Substitutions in a nanobody directed at bacteriohemerythrin

The starting design was a nanobody (VHH) that lay with all three CDR loops against a helical surface of its target, bacteriohemerythrin from Burkholderiales. All structures and outcomes here were computed, so they are plausible predictions that no measurement has checked.

Target sequence: MAYFEWADDMVIDGGAIDADHRHLVDLVNQLHSATTEGRGMEVVETILKELLAYTAEHLQREEQRMAELQFPDLERHRLTHAKFIADLQALRARFEAGSIAVAAQLSAVLRDWLSLHIRRGDKELLRFVQRRQRA

Starting nanobody: EVQLVESGGGVVQPGGSLRLSCAASGFTLSDSLMYWYRQAAGIERELIARIYPTGYPDYVDSVKGRFTISRDNSENTMYLQMNSLRAEDTGLYYCAKQEIPVKGFGTYLIWGQGTLVTVSS

Folding the sequences together gives this model.
């Protein structure tokens, strides 16, 4: 049983957004395994760097998609995304400074945020697209 | 200061090969998402390949199977091996680094100066 399991209620577009989300879920699971198996700080740090880079690209792709669709809440989503990236950078900096407590919390923080992002934030985009299709 | 210097461009016949280099300074190359872009005359820069911190590569369809992105972490240098070159591959080739600002919005790219590739018979 994976630490962060994909669920049907996480499906947004059946395409590029979901492919990104599945890869992010996989990276969170890799981070969790690395920390619980004690695979060392270098391995954990490399996974965290990849996760930060991939998240930044993913959120930019989402914002671009929202702009193309003229999504009315784009600016609110941009602010939420910017805050999350800043929080991730701060967590990474604390981890690199040798904070053992941060290592134990990384995967849970990421799992919880990503779950909320998908199930609440990105579902707003899905519902907006569905409403436009009814008009 | 982050700097990227491309080299290895030149003139080559269709079907030929070139290897581009991107020498990085001011940061550890494997800590960042790195890209190759190209720009033909009169066209916007287009992404052609990227390489993630883990070493995982990704390519656009038009170069897949012909181009290979790689890096040498001991030299802090990224490479683009270009095989089976075509006339439409002619352009100015840039390497780029993802920059994620601590303050403000949006991720942006830091660019090199570019190296020219000309594919002509």
């Amino acid at each position: 049983m994976a630490y962060f399991e994909w669920a049907d209620d996480m499906v947004i577009d059946g395409g590029a957004i979901d492919a990104d989300h599945r890869h992010l879920v996989d990276l969170v699971n890799q981070l969790h395994s690395a920390t619980t198996e004690g695979r060392g700080m270098e391995v954990v740090e490399t996974i965290l760097k990849e996760l930060l880079a991939y998240t930044a690209e993913h959120l930019q792709r989402e914002e671009q998609r929202m702009a193309e669709l003229q999504f009315p809440d784009l600016e609110r989503h941009r602010l939420t995304h910017a805050k999350f990236i800043a929080d991730l950078q701060a967590l990474r900096a604390r981890f690199e400074a040798g904070s053992i407590a941060v290592a134990a919390q990384l995967s849970a923080v990421l799992r919880d945020w990503l779950s909320l992002h998908i199930r609440r934030g990105d579902k707003e985009l899905l519902r907006f697209v569905q409403r436009r299709q009814r008009a | 200061e982050v700097q990227l210097v491309e080299s290895g461009g030149g003139v080559v016949q269709p079907g030929g090969s070139l290897r581009l280099s991107c020498a990085a300074s001011g940061f550890t190359l494997s800590d960042s998402l790195m890209y190759w872009y190209r720009q033909a005359a009169g066209i916007e820069r287009e992404l052609i390949a990227r390489i993630y911190p883990t070493g995982y590569p990704d390519y656009v369809d038009s170069v897949k199977g012909r181009f290979t992105i790689s890096r040498d972490n001991s030299e802090n240098t990224m490479y683009l091996q270009m095989n089976s070159l075509r006339a439409e591959d002619t352009g100015l080739y840039y390497c780029a680094k993802q920059e994620i600002p601590v303050k403000g919005f949006g991720t942006y790219l830091i660019w090199g100066q570019g190296t020219l590739v000309t594919v002509s018979s």

Numbering is sequential along each chain and follows no antibody scheme. The nanobody's Y35 and Y52 hydrogen-bonded to target E57, and its R50 formed a salt bridge with the same glutamate. D31 in CDR1 paired with target K49, while P53 and T54 in CDR2 covered target E50. CDR3 ran across target L52, A53, A56 and Q60 and reached L79, A82 and Q89.

1. The first candidate carried K103G in CDR3, removing a lysine that had no lasting contact with the target. It was predicted to bind far more weakly than the starting design. No reliable pose emerged, and the contacts do not explain the loss.

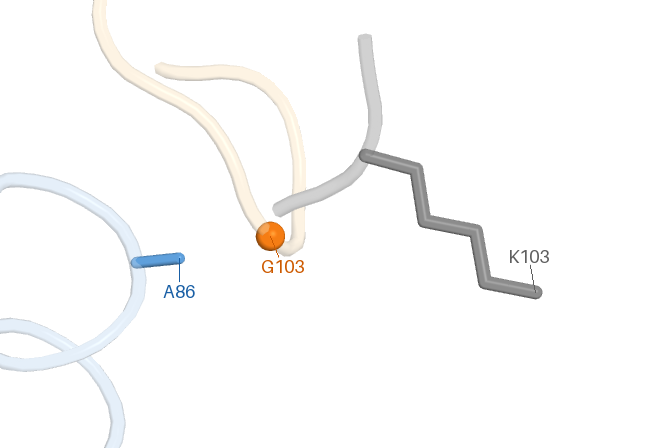
K103G laid onto the earlier pose near target A86, with the old side chain in gray, the new residue in orange and the target in blue. Only one of the repeated predictions is pictured each time, with dashes for its possible hydrogen bonds; only those that persist from model to model count as bonds in the text.

2. R50Y replaced the CDR2 arginine that paired with target E57 and lay near the like-charged target R61. Predicted binding was much weaker, and the complex had no dependable structure. Tyrosine carries no charge, so losing the salt bridge probably cost more than any relief from repulsion.

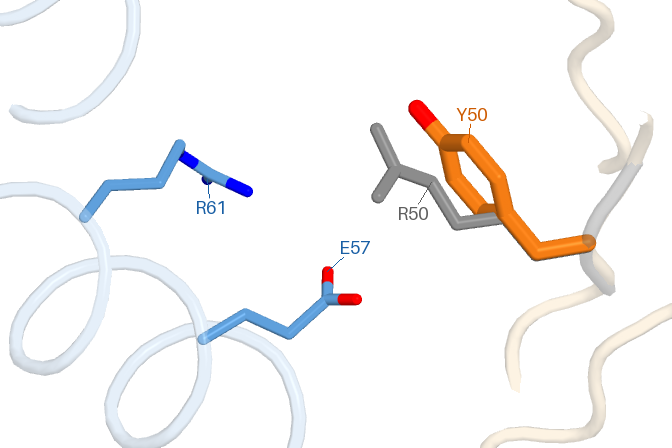
R50Y laid onto the earlier pose, with target E57 and R61.

3. F105Y added a hydroxyl to the CDR3 ring that rested on target L79 and A82. This candidate was predicted to bind more tightly and became the running best. Tyrosine touched the same two residues, so the contacts leave the gain unexplained.

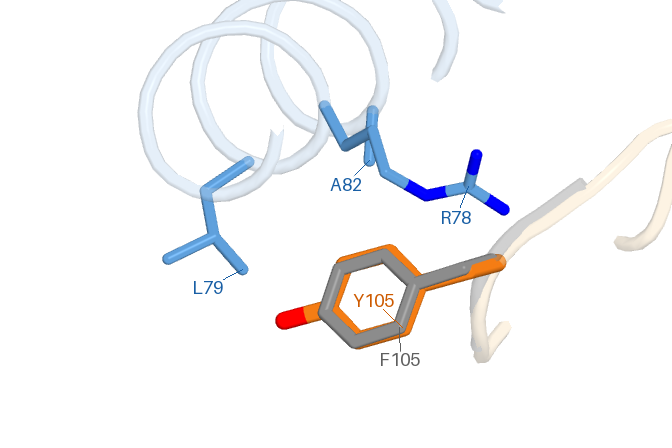
F105Y beside target R78, L79 and A82.

4. Y52D changed the CDR2 tyrosine that lay against target E50 and Y54 and hydrogen-bonded to E57. The candidate was predicted to bind far more weakly than the running best and could not be placed with confidence. Aspartate presumably gave up the ring's packing while bringing negative charge toward two glutamates.

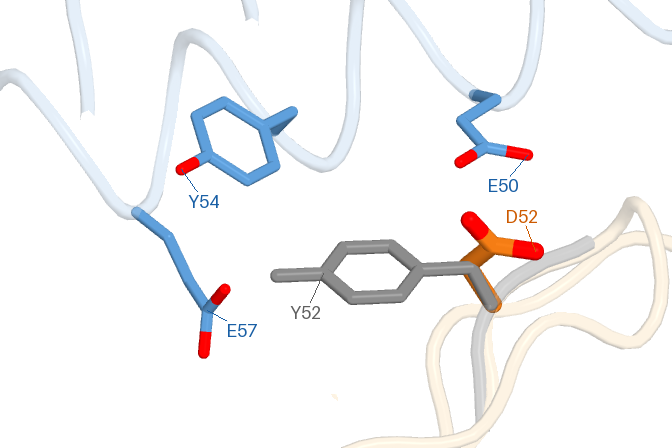
Y52D laid onto the earlier pose, with target E50, Y54 and E57.

5. P101S replaced a CDR3 proline that only grazed target Q89. Much weaker binding was predicted, with no settled pose. Because proline restricts the backbone, its role may have been to hold the loop in shape.

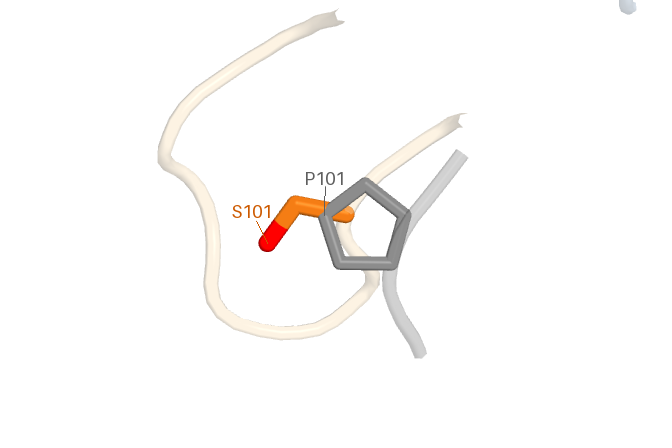
P101S, with no target residue near enough to be drawn.

6. Y105M put a flexible side chain in place of the ring lying on target L79 and A82. The candidate was predicted to bind about as tightly as the running best, and tyrosine was retained. Methionine made no persistent target contact, which suggests that this packing was dispensable.

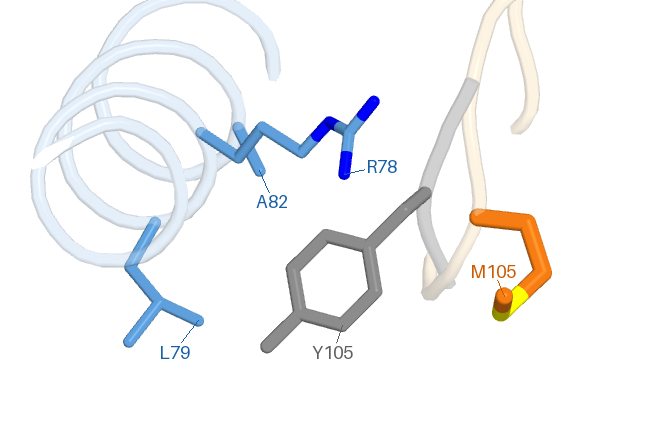
Y105M with target R78, L79 and A82.

7. Q98L altered the CDR3 glutamine that sat against target A53 and hydrogen-bonded to its backbone. Predicted binding was far weaker, and the nanobody's placement became uncertain. A leucine side chain cannot make that hydrogen bond, a likely cause of the loss.

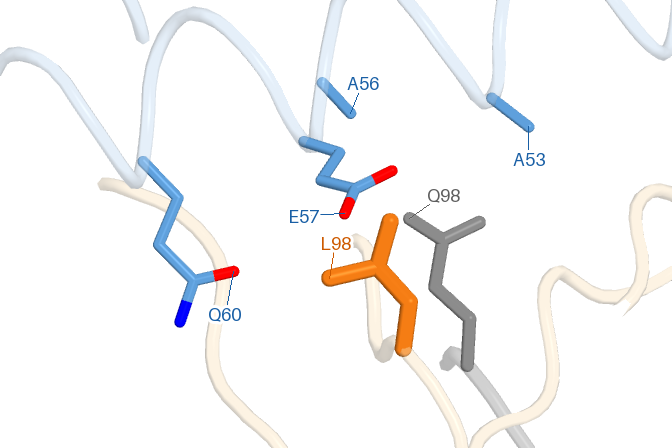
Q98L among target A53, A56, E57 and Q60.

8. K103G was next made in the design carrying Y105, where the lysine still had no steady partner on the target. The candidate was predicted to bind more tightly and became the running best. The G103 backbone hydrogen-bonded to target Q89, and nanobody Y105 gained a hydrogen bond to target E75. Glycine may have let the loop bring the tyrosine hydroxyl into use. The first candidate, with F105, lacked that hydroxyl, which could explain why one substitution had opposite effects.

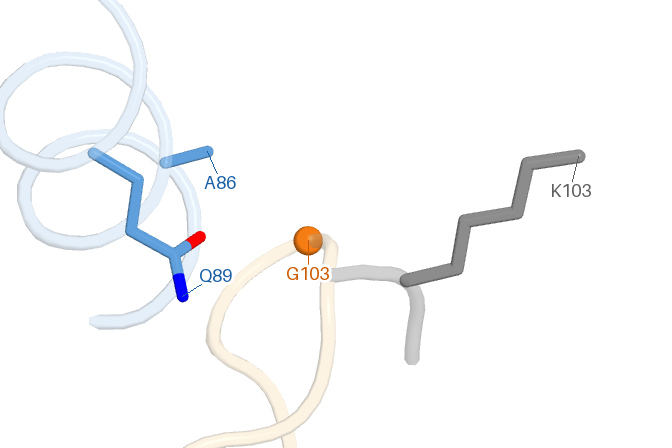
K103G with target A86 and Q89.

9. Q98W exchanged the glutamine bonded to the backbone of target A53 for tryptophan. This candidate was predicted to bind much more weakly and yielded no trustworthy pose. As with leucine, the likely problem was losing a well-placed amide, perhaps compounded here by bulk.

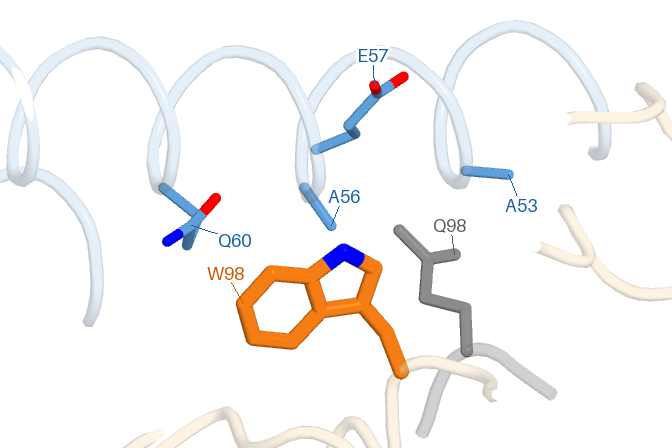
Q98W among target A53, A56, E57 and Q60.

10. Y52R put a positive charge where the CDR2 tyrosine met target E50, Y54 and E57. Binding was predicted to be far weaker, and no clear arrangement was found. Since both aspartate and arginine fared badly, the position probably depended on the ring and its hydroxyl more than on charge.

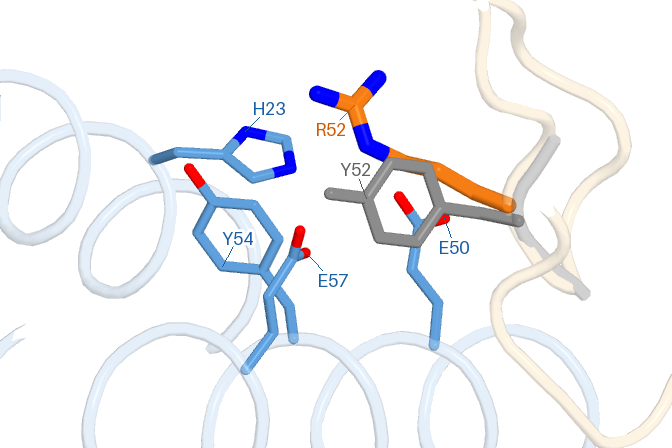
Y52R with target H23, E50, Y54 and E57.

11. Y105R replaced the tyrosine that now hydrogen-bonded to target E75 and lay along R78, L79 and A82. The candidate was predicted to bind much more weakly, without a reliable pose. Neutral methionine had been tolerated in an earlier background, so a positive charge near target R78 may have been at fault.

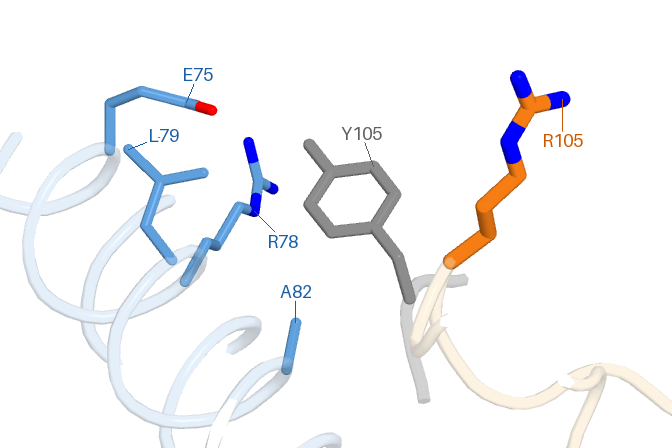
Y105R with target E75, R78, L79 and A82.

12. V102H changed a CDR3 valine that brushed target Q89. Predicted binding was far weaker, and the complex was poorly defined. So light a contact hardly explains this, although the larger, more polar histidine may have disturbed the loop.

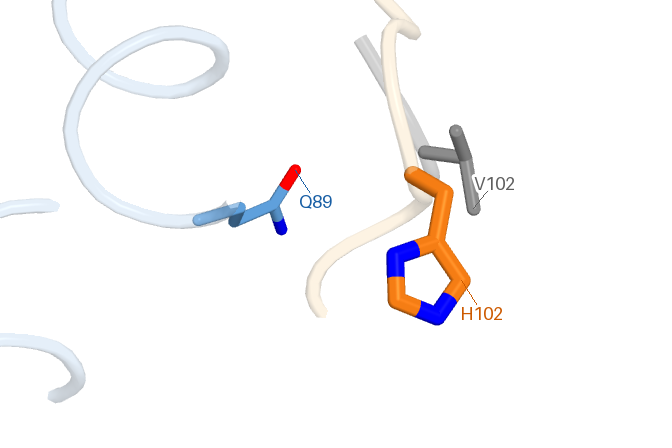
V102H beside target Q89.

13. S32Y enlarged a CDR1 serine that made no consistent contact with the target. The candidate was predicted to bind more tightly and was carried forward as the running best. Tyrosine made no consistent contact either, so any benefit was presumably indirect, perhaps through loop shape.

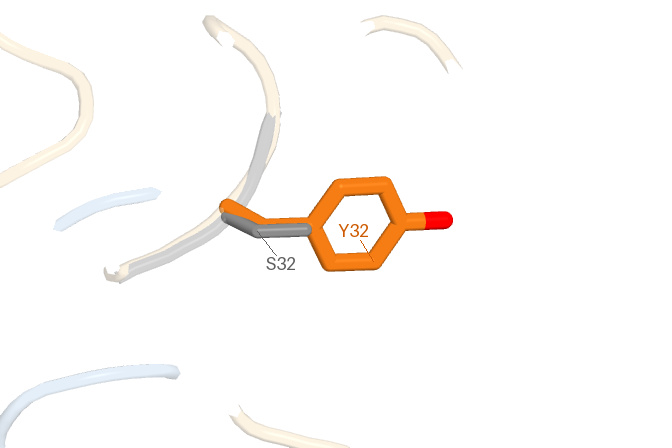
S32Y, with no target residue close enough to be shown.

14. G103V added a branched side chain to the glycine whose backbone bonded to target Q89. This candidate was predicted to bind more weakly. Valine had no stable target contact, and the backbone bond that nanobody P101 had by then formed with Q89 disappeared. Nanobody Y105 also lost its contacts with target E75 and L79. Valine allows fewer backbone conformations than glycine and probably shifted the loop.

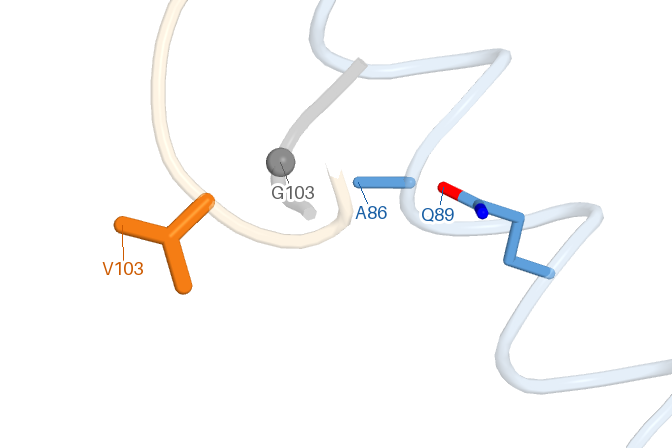
G103V with target A86 and Q89.

15. L33R replaced the CDR1 leucine that rested on target A53 and E57. Much weaker binding was predicted, with no convincing pose. Although arginine could in principle pair with E57, the nanobody's Y35, R50 and Y52 already surrounded that glutamate, and there was probably little room for a long, charged side chain.

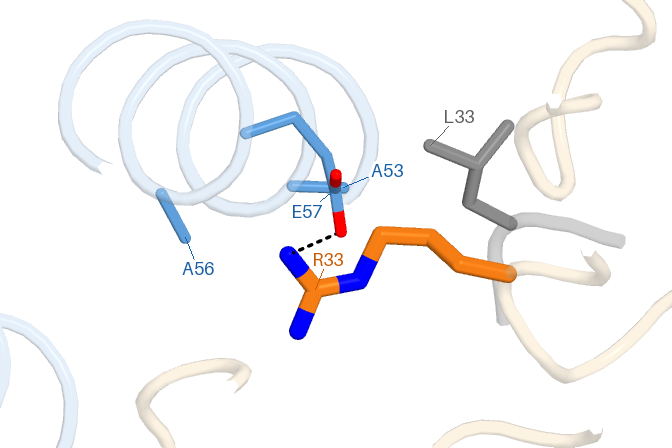
L33R with target A53, A56 and E57.

16. L33A shortened the same leucine on target A53 and E57 to a methyl group. The candidate was predicted to bind more tightly and became the running best. Alanine only skimmed A53, but CDR2 gained packing: Y52 on target E57, T54 on target I47 and Y56 on target H23. Meanwhile CDR3 lost the hydrogen bonds from P101 and G103 to target Q89 and from Y105 to target E75. The smaller residue apparently let CDR2 settle closer, outweighing those losses.

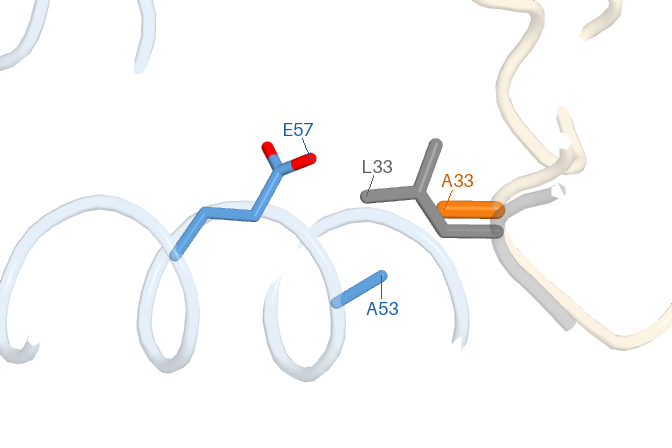
L33A with target A53 and E57.

17. Y56D changed the CDR2 tyrosine now lying on target H23. The candidate was predicted to bind far more weakly. Aspartate lost that contact and sat close to target E50, so charge repulsion probably added to the loss of packing.

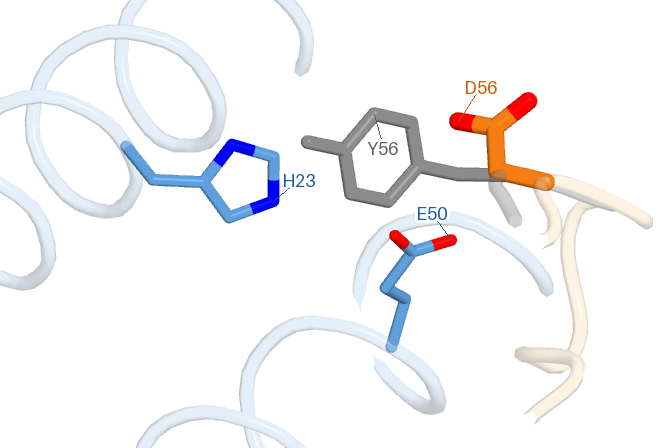
Y56D with target H23 and E50.

18. T107I replaced the CDR3 threonine that touched target A56 and Q60 and bonded to Q60 through its backbone. Predicted binding was essentially unchanged, and the running best kept threonine. Isoleucine preserved these contacts and also touched target E57. The exchange was probably neutral because both side chains are beta-branched and the hydrogen bond came from the main chain.

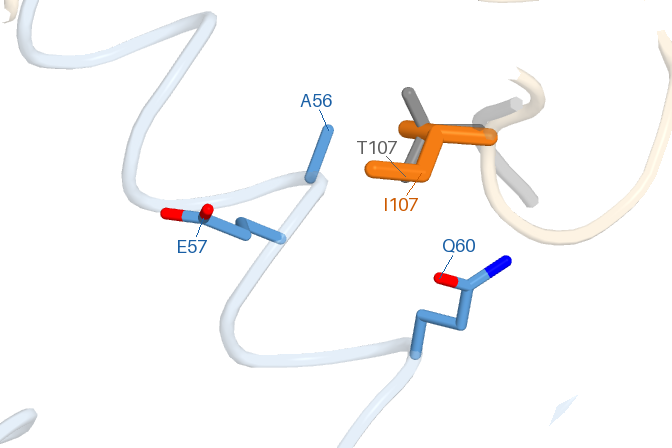
T107I with target A56, E57 and Q60.

The best design overall was candidate 16, which combined S32Y, L33A, K103G and F105Y and was predicted to bind far more tightly than the starting design.

Final nanobody: EVQLVESGGGVVQPGGSLRLSCAASGFTLSDYAMYWYRQAAGIERELIARIYPTGYPDYVDSVKGRFTISRDNSENTMYLQMNSLRAEDTGLYYCAKQEIPVGGYGTYLIWGQGTLVTVSS

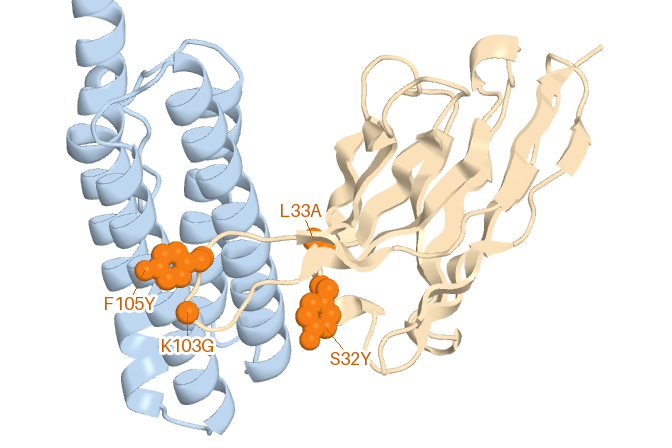
The final complex, with the target in pale blue, the nanobody in pale orange and the side chains that differ from the start as orange spheres.

For this target, the predictions favor a binder that meets E57 with arginine at position 50 and tyrosine at 52, reaches the backbone of target A53 with glutamine at 98, and lays tyrosine 56 on target H23. The binder's D31, Y35, P53, T54 and I100 also formed part of the interface, though they were never varied. Position 107 held target Q60 through its backbone and accepted either threonine or isoleucine.

Around this core, the predictions favor a small side chain at binder position 33, tyrosine at 32, proline at 101, valine at 102, and glycine at 103 when tyrosine occupies 105. They disfavor aspartate at 52 or 56, near the target's glutamates, and hydrophobic replacements for Q98. They also disfavor arginine at 33, 52 or 105, even though each of these positions lay near an acidic target residue.